Side-chain recognition between a minibinder and phosphopantetheine adenylyltransferase

The target is phosphopantetheine adenylyltransferase from the TACK group, or a domain of it: MALGSNEPCGRPFRRVIVAGTFDRLHAGHRALLRLAAQVGREIVVGLADGPLLRSKKLRELIEPFEARKAALEEFLSSLGVKYEVVRITDPIGPAGDDPHVEALVVSEETYPGAIAVNEVRRERGLNPLVVVVAPLIPARDGGRLSSTRIRSREIDREGRPLNLNIRANESAIGR

The starting design is a minibinder of 64 residues: VNEHEPIIRVRGRVNDPGGRSIWTTLEVVGPGLSPERIRRLARFFERLVREYFPNAEEVRVTMQ

Predicted structure:
């Protein structure tokens, strides 16, 4: 039933890509994935692994690929969107050569990668992707919500300060 | 036209419990879109931002 504001056809893109490490899936990741599900009729999630992890802080604490994939798929299934999770080991991934993808959903942190993707697509004779830049979701202590802070046990996956840290009550400084 | 400039920007002002005010911003970059498609996307994204941030004030949409 296609009544109202285009609800059945309200998703403007047929196929969208969102990529990331998605380590210790947190509220910021979930917001990004929900945005992708709202704009795309189907989602390809590029799950970073291998060489892409070398630059991450505390990379030895990043969960194994299969654990990150399992958590991601559990959340994506709860959204009721058609999805595919693909392992990526290079910064361009499937976004560089899939002719049916119309958009790339990124954060401010990952936006520079979208520029590189569109340069590669131009070189390959493909249409550039529309880039949707999501707003950042702050942690509940006012600092940045990041997997690094979760790996270091500063905050939980909802961005709340952890009592195990001696500075748990110093929420104004928890970056 | 700079292909890296946003063609749509949706901004809303969100006040946190500490009394601070921040602008939450969704941007769309997309060279080669028709003016008609840009208008439809702008309406879509305005609606989406209002749903995401129902307490946002001064929601503004600009198209370029």
């Amino acid at each position: 039933m296609a009544l109202g504001s285009n609800e059945p056809c309200g998703r403007p893109f047929r196929r969208v890509i969102v990529a990331g490490t998605f380590d210790r899936l947190h509220a910021g990741h979930r917001a990004l994935l929900r945005l992708a599900a709202q704009v795309g009729r189907e989602i390809v999630v590029g799950l970073a692994d291998g060489p892409l992890l070398r630059s991450k802080k505390l990379r030895e604490l990043i969960e194994p690929f299969e654990a990150r994939k399992a958590a991601l798929e559990e959340f994506l299934s709860s959204l009721g969107v058609k999805y595919e999770v693909v392992r990526i080991t290079d910064p361009i991934g499937p976004a560089g050569d899939d002719p049916h993808v119309e958009a790339l959903v990124v954060s401010e942190e990952t936006y520079p990668g979208a520029i590189a993707v569109n340069e590669v697509r131009r070189e390959r004779g493909l249409n550039p992707l529309v880039v949707v830049v999501a707003p950042l979701i702050p942690a509940r202590d006012g600092g940045r919500l990041s997997s690094t802070r979760i790996r270091s046990r500063e905050i939980d996956r909802e961005g709340r300060p952890l009592n195990l840290n001696i500075r748990a009550n110093e929420s104004a400084i928890g970056r | 036209v700079n292909e890296h400039e946003p063609i749509i920007r949706v901004r809303g002002r969100v006040n946190d419990p500490g009394g601070r005010s921040i602008w939450t911003t969704l941007e769309v970059v997309g060279p080669g879109l028709s003016p008609e498609r840009i208008r439809r996307l702008a309406r879509f994204f305005e609606r989406l931002v209002r749903e995401y941030f129902p307490n946002a004030e001064e929601v503004r949409v600009t198209m370029q």

The site combines a target strand, Val130 to Val133, with a helix bearing Leu35, Gln38 and Val39, flanked by target Pro12, Phe13, Tyr111 and Pro135. The binder's second strand pairs with the target strand through backbone hydrogen bonds, while its helix covers the adjoining, largely nonpolar surface.

All structures here are modeled, and every statement about binding is a prediction drawn from them, not a measurement. Each variant is compared with the parent, the best design up to that point. Residues belong to the binder unless identified as the target's.

1. The edit p.Val29Phe is predicted to stabilize the complex. On the second strand, Val29 rests against target Tyr111 and forms a backbone hydrogen bond with target Val131. Phenylalanine keeps both and also reaches target Val133, so its larger ring probably helps by covering more nonpolar surface. Some contacts lapse, including the packing of His4 on target Ile115 and Glu27 on target Val133, while Tyr52 gains target Ile137. This variant becomes the parent.

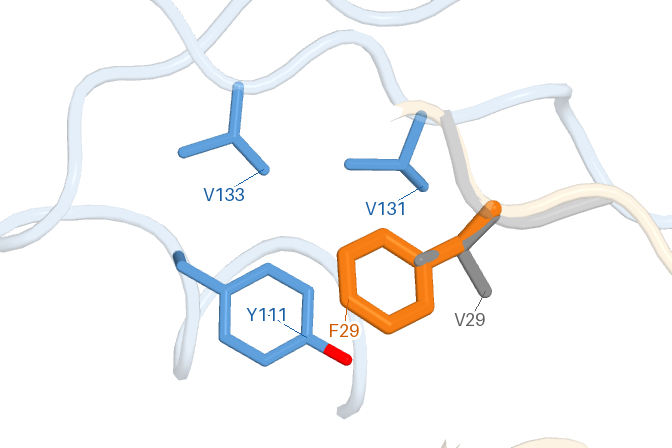
The edit p.Val29Phe, with the old side chain in gray, the new one in orange, and target Tyr111, Val131 and Val133 in blue. In every panel, a dashed line is a polar contact in that particular model; only those that persist from model to model count as bonds in the text.

2. Together, p.Arg37Asn/p.Leu41Tyr are predicted to destabilize the complex. Arg37, in the helix, donates a hydrogen bond to the backbone of target Pro12, whereas the shorter asparagine finds no lasting partner. Tyr41 meets target Pro12 and Phe13 as leucine does. The missing bond is a plausible cause, though the bulkier ring may also fit less well.

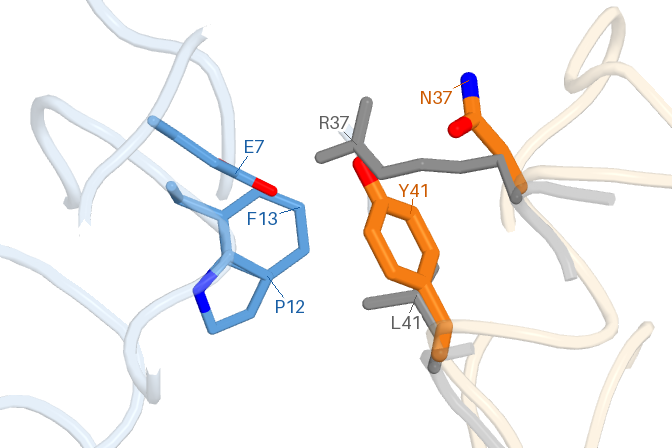
The edits p.Arg37Asn/p.Leu41Tyr beside target Glu7, Pro12 and Phe13.

3. Strong destabilization is predicted for p.Glu3Arg/p.Phe29Met/p.Phe45His. Arg3 loses a marginal contact with target Arg122, and Met29 retains the partners of Phe29. In the helix, His45 keeps target Val132 but exchanges target Val39 for Leu35, and the binder shifts. A polar ring on this hydrophobic patch is a likely liability, but its share cannot be separated.

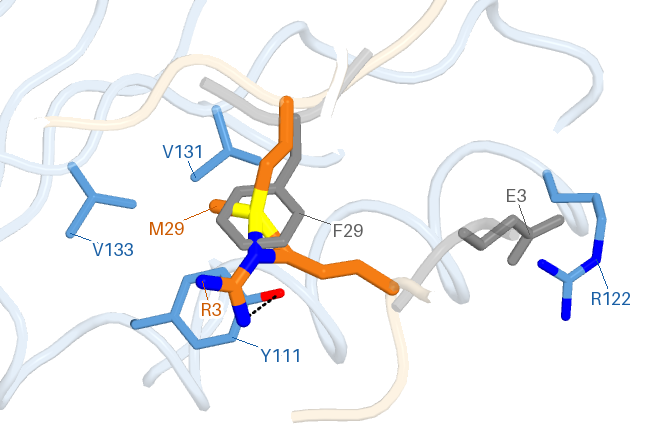
The edits p.Glu3Arg/p.Phe29Met with target Tyr111, Arg122, Val131 and Val133.

4. With p.Glu3Asn, predicted stability is essentially unchanged. Glu3, in the N-terminal loop, only grazes target Arg122, and asparagine similarly grazes target Tyr111, so the negative charge appears dispensable. Tyr52 also loses target Ile137 at no evident cost. The parent is retained.

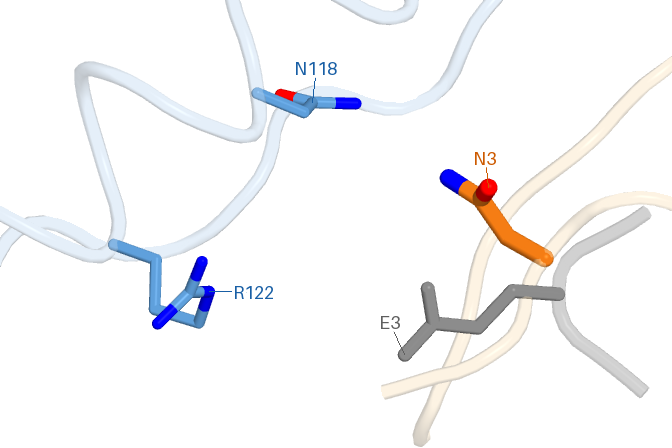
The edit p.Glu3Asn near target Asn118 and Arg122.

5. The pair p.Phe44Asp/p.Tyr52Val is predicted to destabilize the complex greatly. In the parent helix, Phe44 covers target Pro12 and Val39, and Tyr52 lies against target Ala31 and Ile137. Their replacements scarcely reach the target. The loss of two large rings, with a charge introduced beside nonpolar groups, probably accounts for the result.

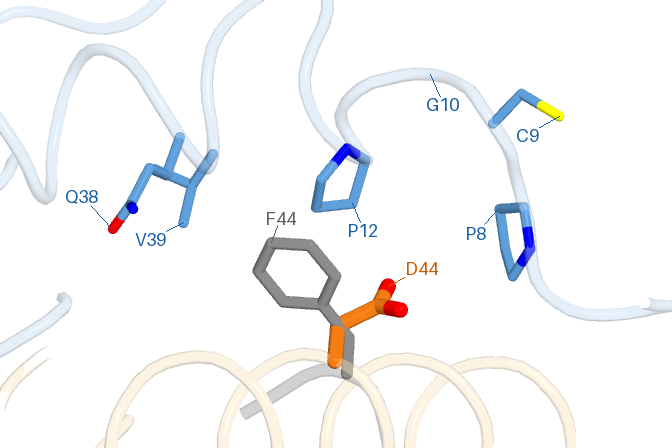
The edit p.Phe44Asp with target Pro8, Cys9, Gly10, Pro12, Gln38 and Val39.

6. The variant p.Glu3Asp/p.Thr25Ser/p.Leu26Met is predicted to destabilize the complex. Asp3 has no regular partner, and Ser25 remains as peripheral as threonine. Met26, on the pairing strand, keeps leucine's contacts with target Leu35 and Pro135 and adds target Val132. The contacts do not explain the decline, although ordering a flexible methionine may carry a cost.

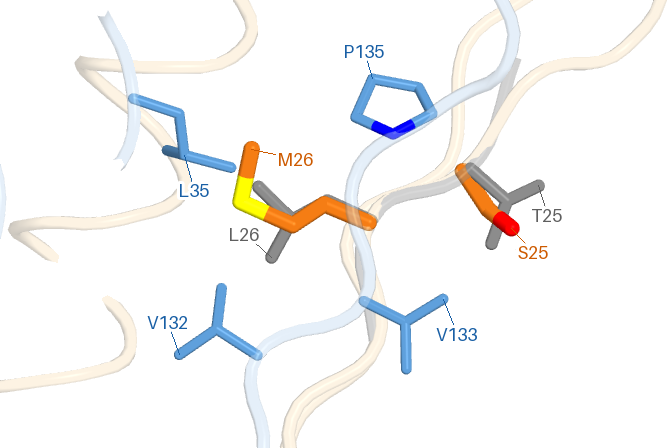
The edits p.Thr25Ser/p.Leu26Met beside target Leu35, Val132, Val133 and Pro135.

7. For p.Thr25Phe/p.Glu27Val, the prediction is a large destabilization. Unlike the lightly engaged threonine, Phe25 presses against target Leu35, Val132, Ala134 and Pro135, but the strand pairing slips. The backbone bond to target Val133 passes from position 27 to Leu26, and Val28 bonds to target Val131. Leu26 leaves target Leu35 and Pro135, and Phe29 leaves target Tyr111. The new ring may compete for the place of Leu26, pulling the strand out of register.

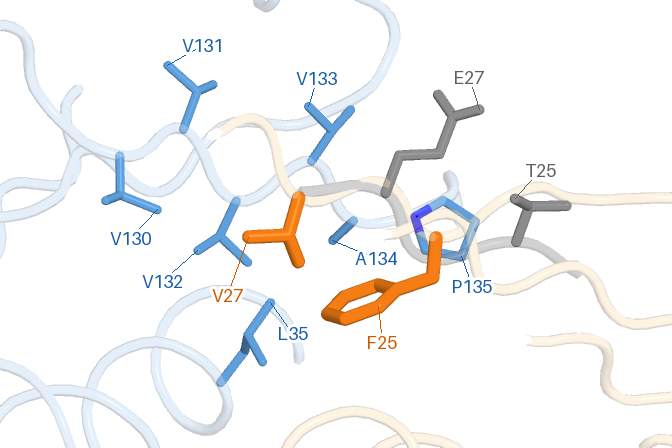
The edits p.Thr25Phe/p.Glu27Val with target Leu35 and Val130 through Pro135.

8. Combining p.Leu26Ile/p.Glu27Ile is predicted to destabilize the complex. Ile27 preserves the backbone bond to target Val133 and adds packing there. Ile26, however, only skims target Leu35 and Pro135, against which leucine sits firmly, and Phe53 also loses that proline. Branching close to the backbone may suit position 26 poorly, even at equal size.

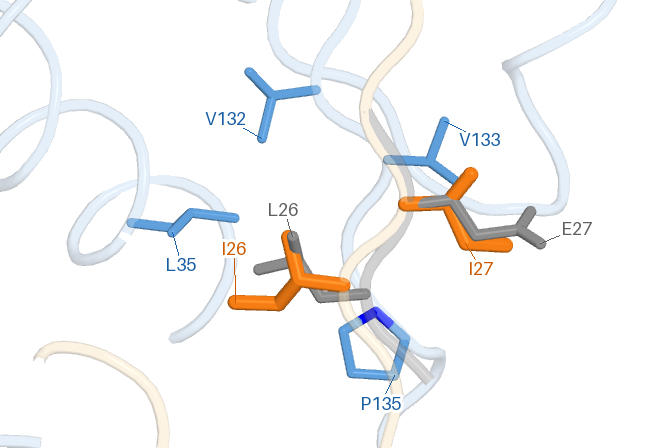
The edits p.Leu26Ile/p.Glu27Ile beside target Leu35, Val132, Val133 and Pro135.

9. On its own, p.Phe45Leu is predicted to destabilize the complex. Phe45 spans target Val39 and Val132, linking the helix and strand of the site, while leucine makes only faint contact with the former. Since both side chains are hydrophobic, this single edit suggests that the reach and shape of the ring matter.

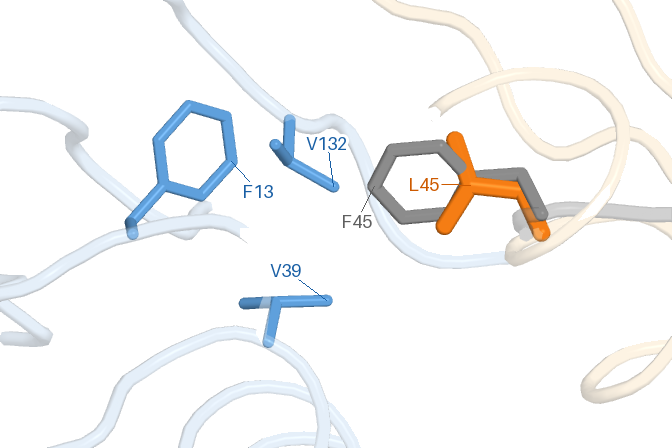
The edit p.Phe45Leu among target Phe13, Val39 and Val132.

10. The set p.Arg20Ser/p.Thr24Leu/p.Phe44Asp is predicted to destabilize the complex severely. In the parent, Arg20 and Thr24 sit at the fringe of the interface, while Phe44 covers target Pro12 and Val39. The variant cannot be placed reliably, so its contacts are unknown. Asp44, shared with variant 5, is the natural suspect, but neither variant isolates it.

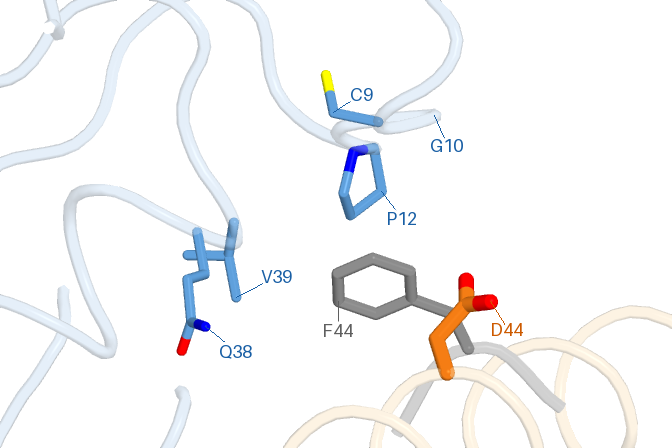
The edit p.Phe44Asp, with the variant superposed on the parent's pose, near target Cys9, Gly10, Pro12, Gln38 and Val39.

11. A less stable complex is predicted for p.Arg20Gln/p.Pro31Val/p.Phe44Glu. Gln20 loses a slight contact with target Gly142, and loop residue Val31 brushes target Pro128 as proline does. Glu44 gives up the ring's packing on target Pro12 and Val39. That loss may outweigh gains elsewhere, which include a salt bridge between Arg37 and target Glu102.

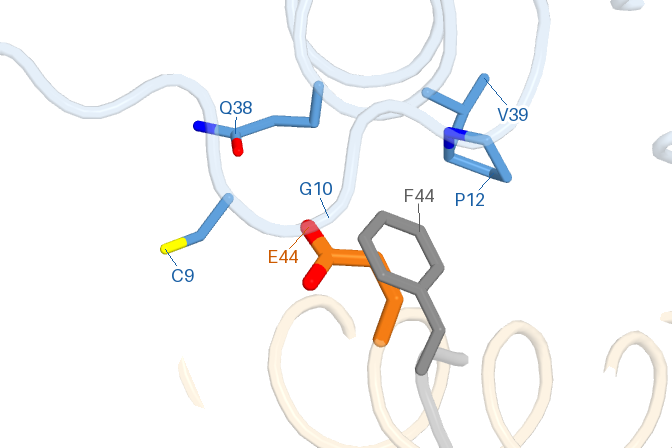
The edit p.Phe44Glu with target Cys9, Gly10, Pro12, Gln38 and Val39.

12. The edits p.Thr25Ile/p.Phe29Trp/p.Phe44Tyr are predicted to destabilize the complex. Ile25 stays marginal, and Trp29 holds target Tyr111 but loses target Val133. Tyr44 lies along target Gly10, Arg11 and Pro12 and bonds to the backbone of target Gln38, leaving target Val39. Both larger rings thus give up a valine contact, which suggests that aromatic character alone is insufficient.

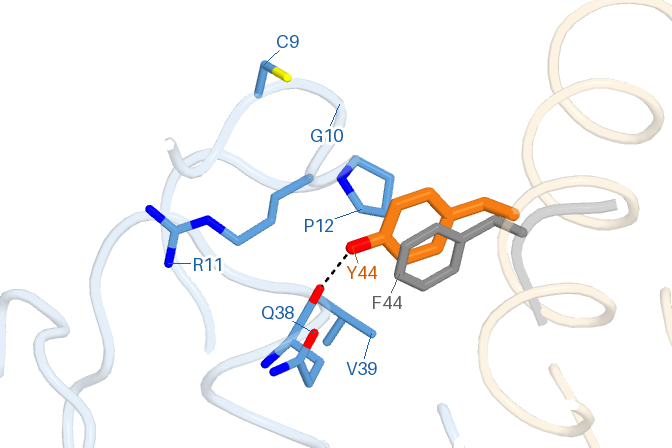
The edit p.Phe44Tyr with target Cys9 through Pro12, Gln38 and Val39.

13. Destabilization is the predicted effect of p.Thr25Glu/p.Phe29Tyr/p.Phe44His. Glu25 remains at the margin, and Tyr29 reproduces the contacts of phenylalanine. His44 keeps target Pro12 but trades packing on target Val39 for a bond to the backbone of target Gln38. As in variant 12, that trade may be unfavorable, although the added charge and hydroxyl could also contribute.

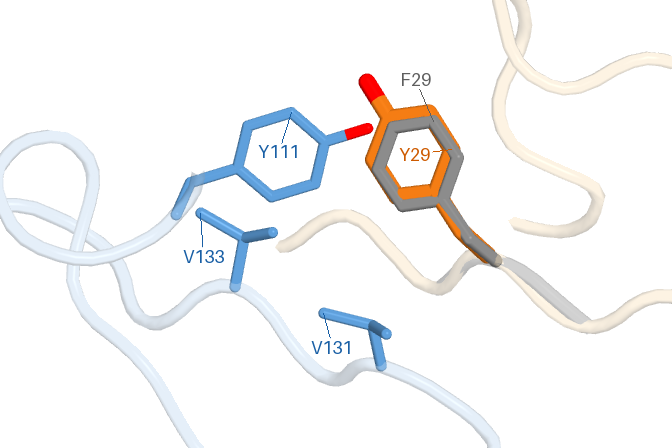
The edit p.Phe29Tyr beside target Tyr111, Val131 and Val133.

14. The single edit p.Leu26Phe is predicted to destabilize the complex. The ring meets the same target residues as leucine, Leu35 and Pro135, while Leu48 loses its contact with target Leu35. Extra bulk between the binder's strand and helix may disturb their joint fit, though the contacts give only a weak clue.

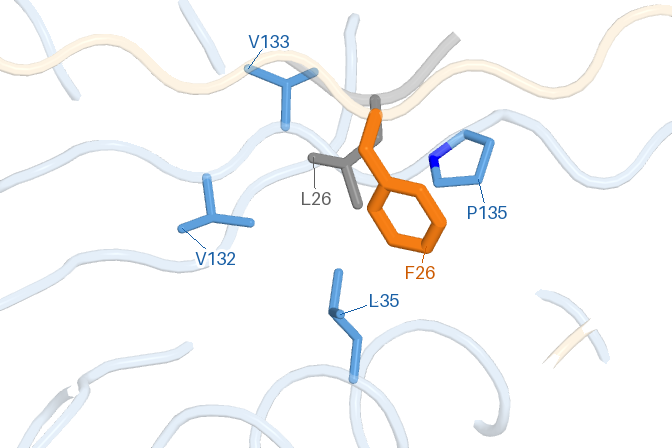
The edit p.Leu26Phe among target Leu35, Val132, Val133 and Pro135.

15. A large loss of stability is predicted for p.Leu41Met/p.Phe45Val. Met41 keeps target Phe13 but releases target Pro12, and Val45 reaches neither target Val39 nor Val132. The result fits variant 9, where a less drastic shortening at position 45 costs less, although here the edit at 41 may add to the penalty.

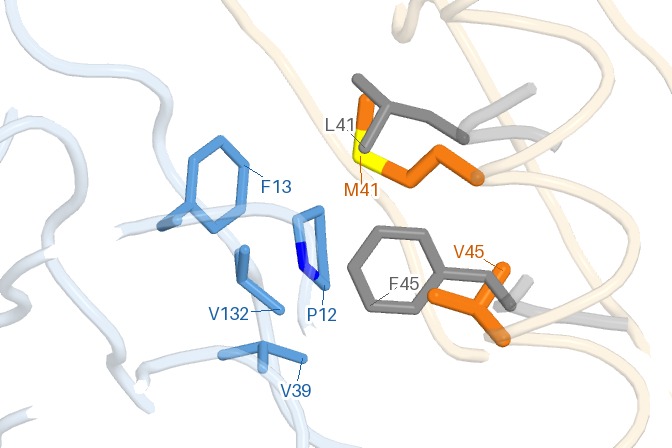
The edits p.Leu41Met/p.Phe45Val with target Pro12, Phe13, Val39 and Val132.

16. The edit p.Tyr52His is predicted to leave stability about the same. Near the end of the helix, tyrosine's packing on target Ala31 and Ile137 gives way to packing and a hydrogen bond with target Gln38, and the binder shifts. The new interactions apparently offset the old. The parent remains variant 1.

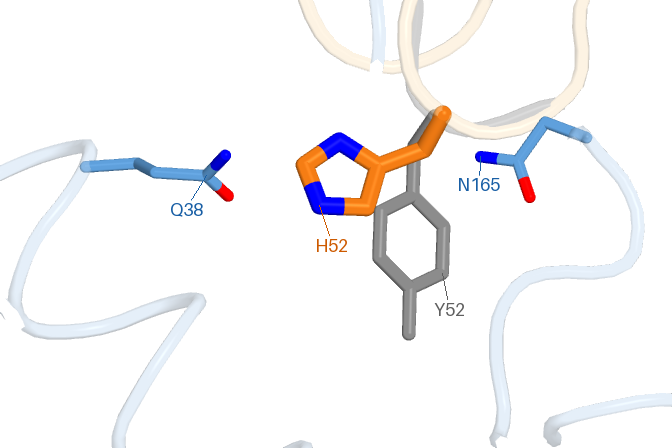
The edit p.Tyr52His, with the parent superposed on the variant's pose, near target Gln38 and Asn165.

17. Jointly, p.Asn15Pro/p.Asp16Leu/p.Leu48Val are predicted to stabilize the complex. On the first strand, position 15 still has no lasting target contact, but Leu16 reaches target Pro138, where aspartate has no partner. Val48 engages target Leu35 and Gln38 more lightly than leucine. Elsewhere, Thr24 gains a hydrogen bond to the backbone of target Leu136, and target Gln38 gains packing from Phe44 and a hydrogen bond from Glu51. A wider interface plausibly explains the gain, which belongs to no one edit for certain. All three pass into the new parent.

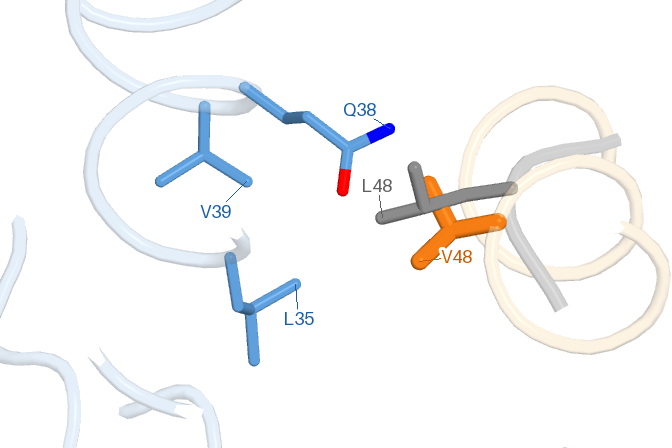
The edit p.Leu48Val beside target Leu35, Gln38 and Val39.

18. The pair p.Pro31Val/p.Tyr52Met is predicted to stabilize the complex. Position 31 still only brushes target Pro128. In this parent, Tyr52 packs against target Ala31 and Leu35 and hydrogen-bonds to their backbones and to target Gln38. Methionine instead settles on target Pro135, while Leu26 gains target Val132. A flexible nonpolar chain may let the surfaces fit better, but an effect of Val31 on the loop cannot be excluded. Both edits are kept.

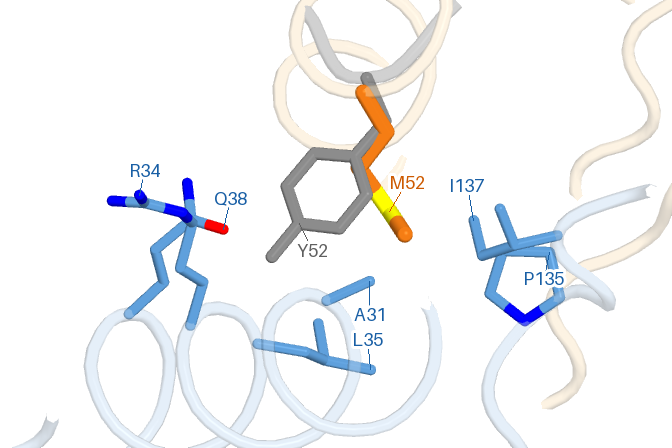
The edit p.Tyr52Met with target Ala31, Arg34, Leu35, Gln38, Pro135 and Ile137.

The best design overall is variant 18: VNEHEPIIRVRGRVPLPGGRSIWTTLEVFGVGLSPERIRRLARFFERVVREMFPNAEEVRVTMQ

It carries p.Asn15Pro/p.Asp16Leu/p.Val29Phe/p.Pro31Val/p.Leu48Val/p.Tyr52Met. Its interface is modeled with confidence, and its complex is predicted to be far more stable than that of the starting design.

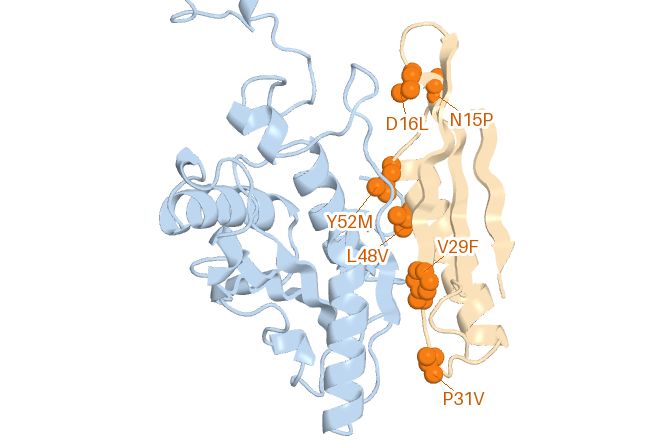
The whole final complex, with the target in pale blue, the binder in pale orange, and side chains that differ from the start as orange spheres.

The predictions favor a binder that pairs its strand in register, with positions 27 and 29 bonded to the backbone of target Val133 and Val131, and surrounds that pairing with closely fitted hydrophobic side chains. On the strand, they favor phenylalanine at 29, across target Tyr111 and Val133, and leucine at 26, against target Leu35 and Pro135. On the helix, they favor phenylalanine at 45, bridging target Val39 and Val132. Evidence from combined edits also supports Phe44 over target Pro12 and Val39, Leu41 on target Pro12 and Phe13, and the long Arg37 bonded to the backbone of that proline.

At the edges, the favored combinations bring nonpolar Leu16 and Met52 to target Pro138 and Pro135, while position 3 appears not to need its charge. The predictions argue against acidic or other polar groups at 44, smaller or polar side chains at 45, added bulk or altered branching at 26, and bulky strand edits that gain contacts at the expense of register.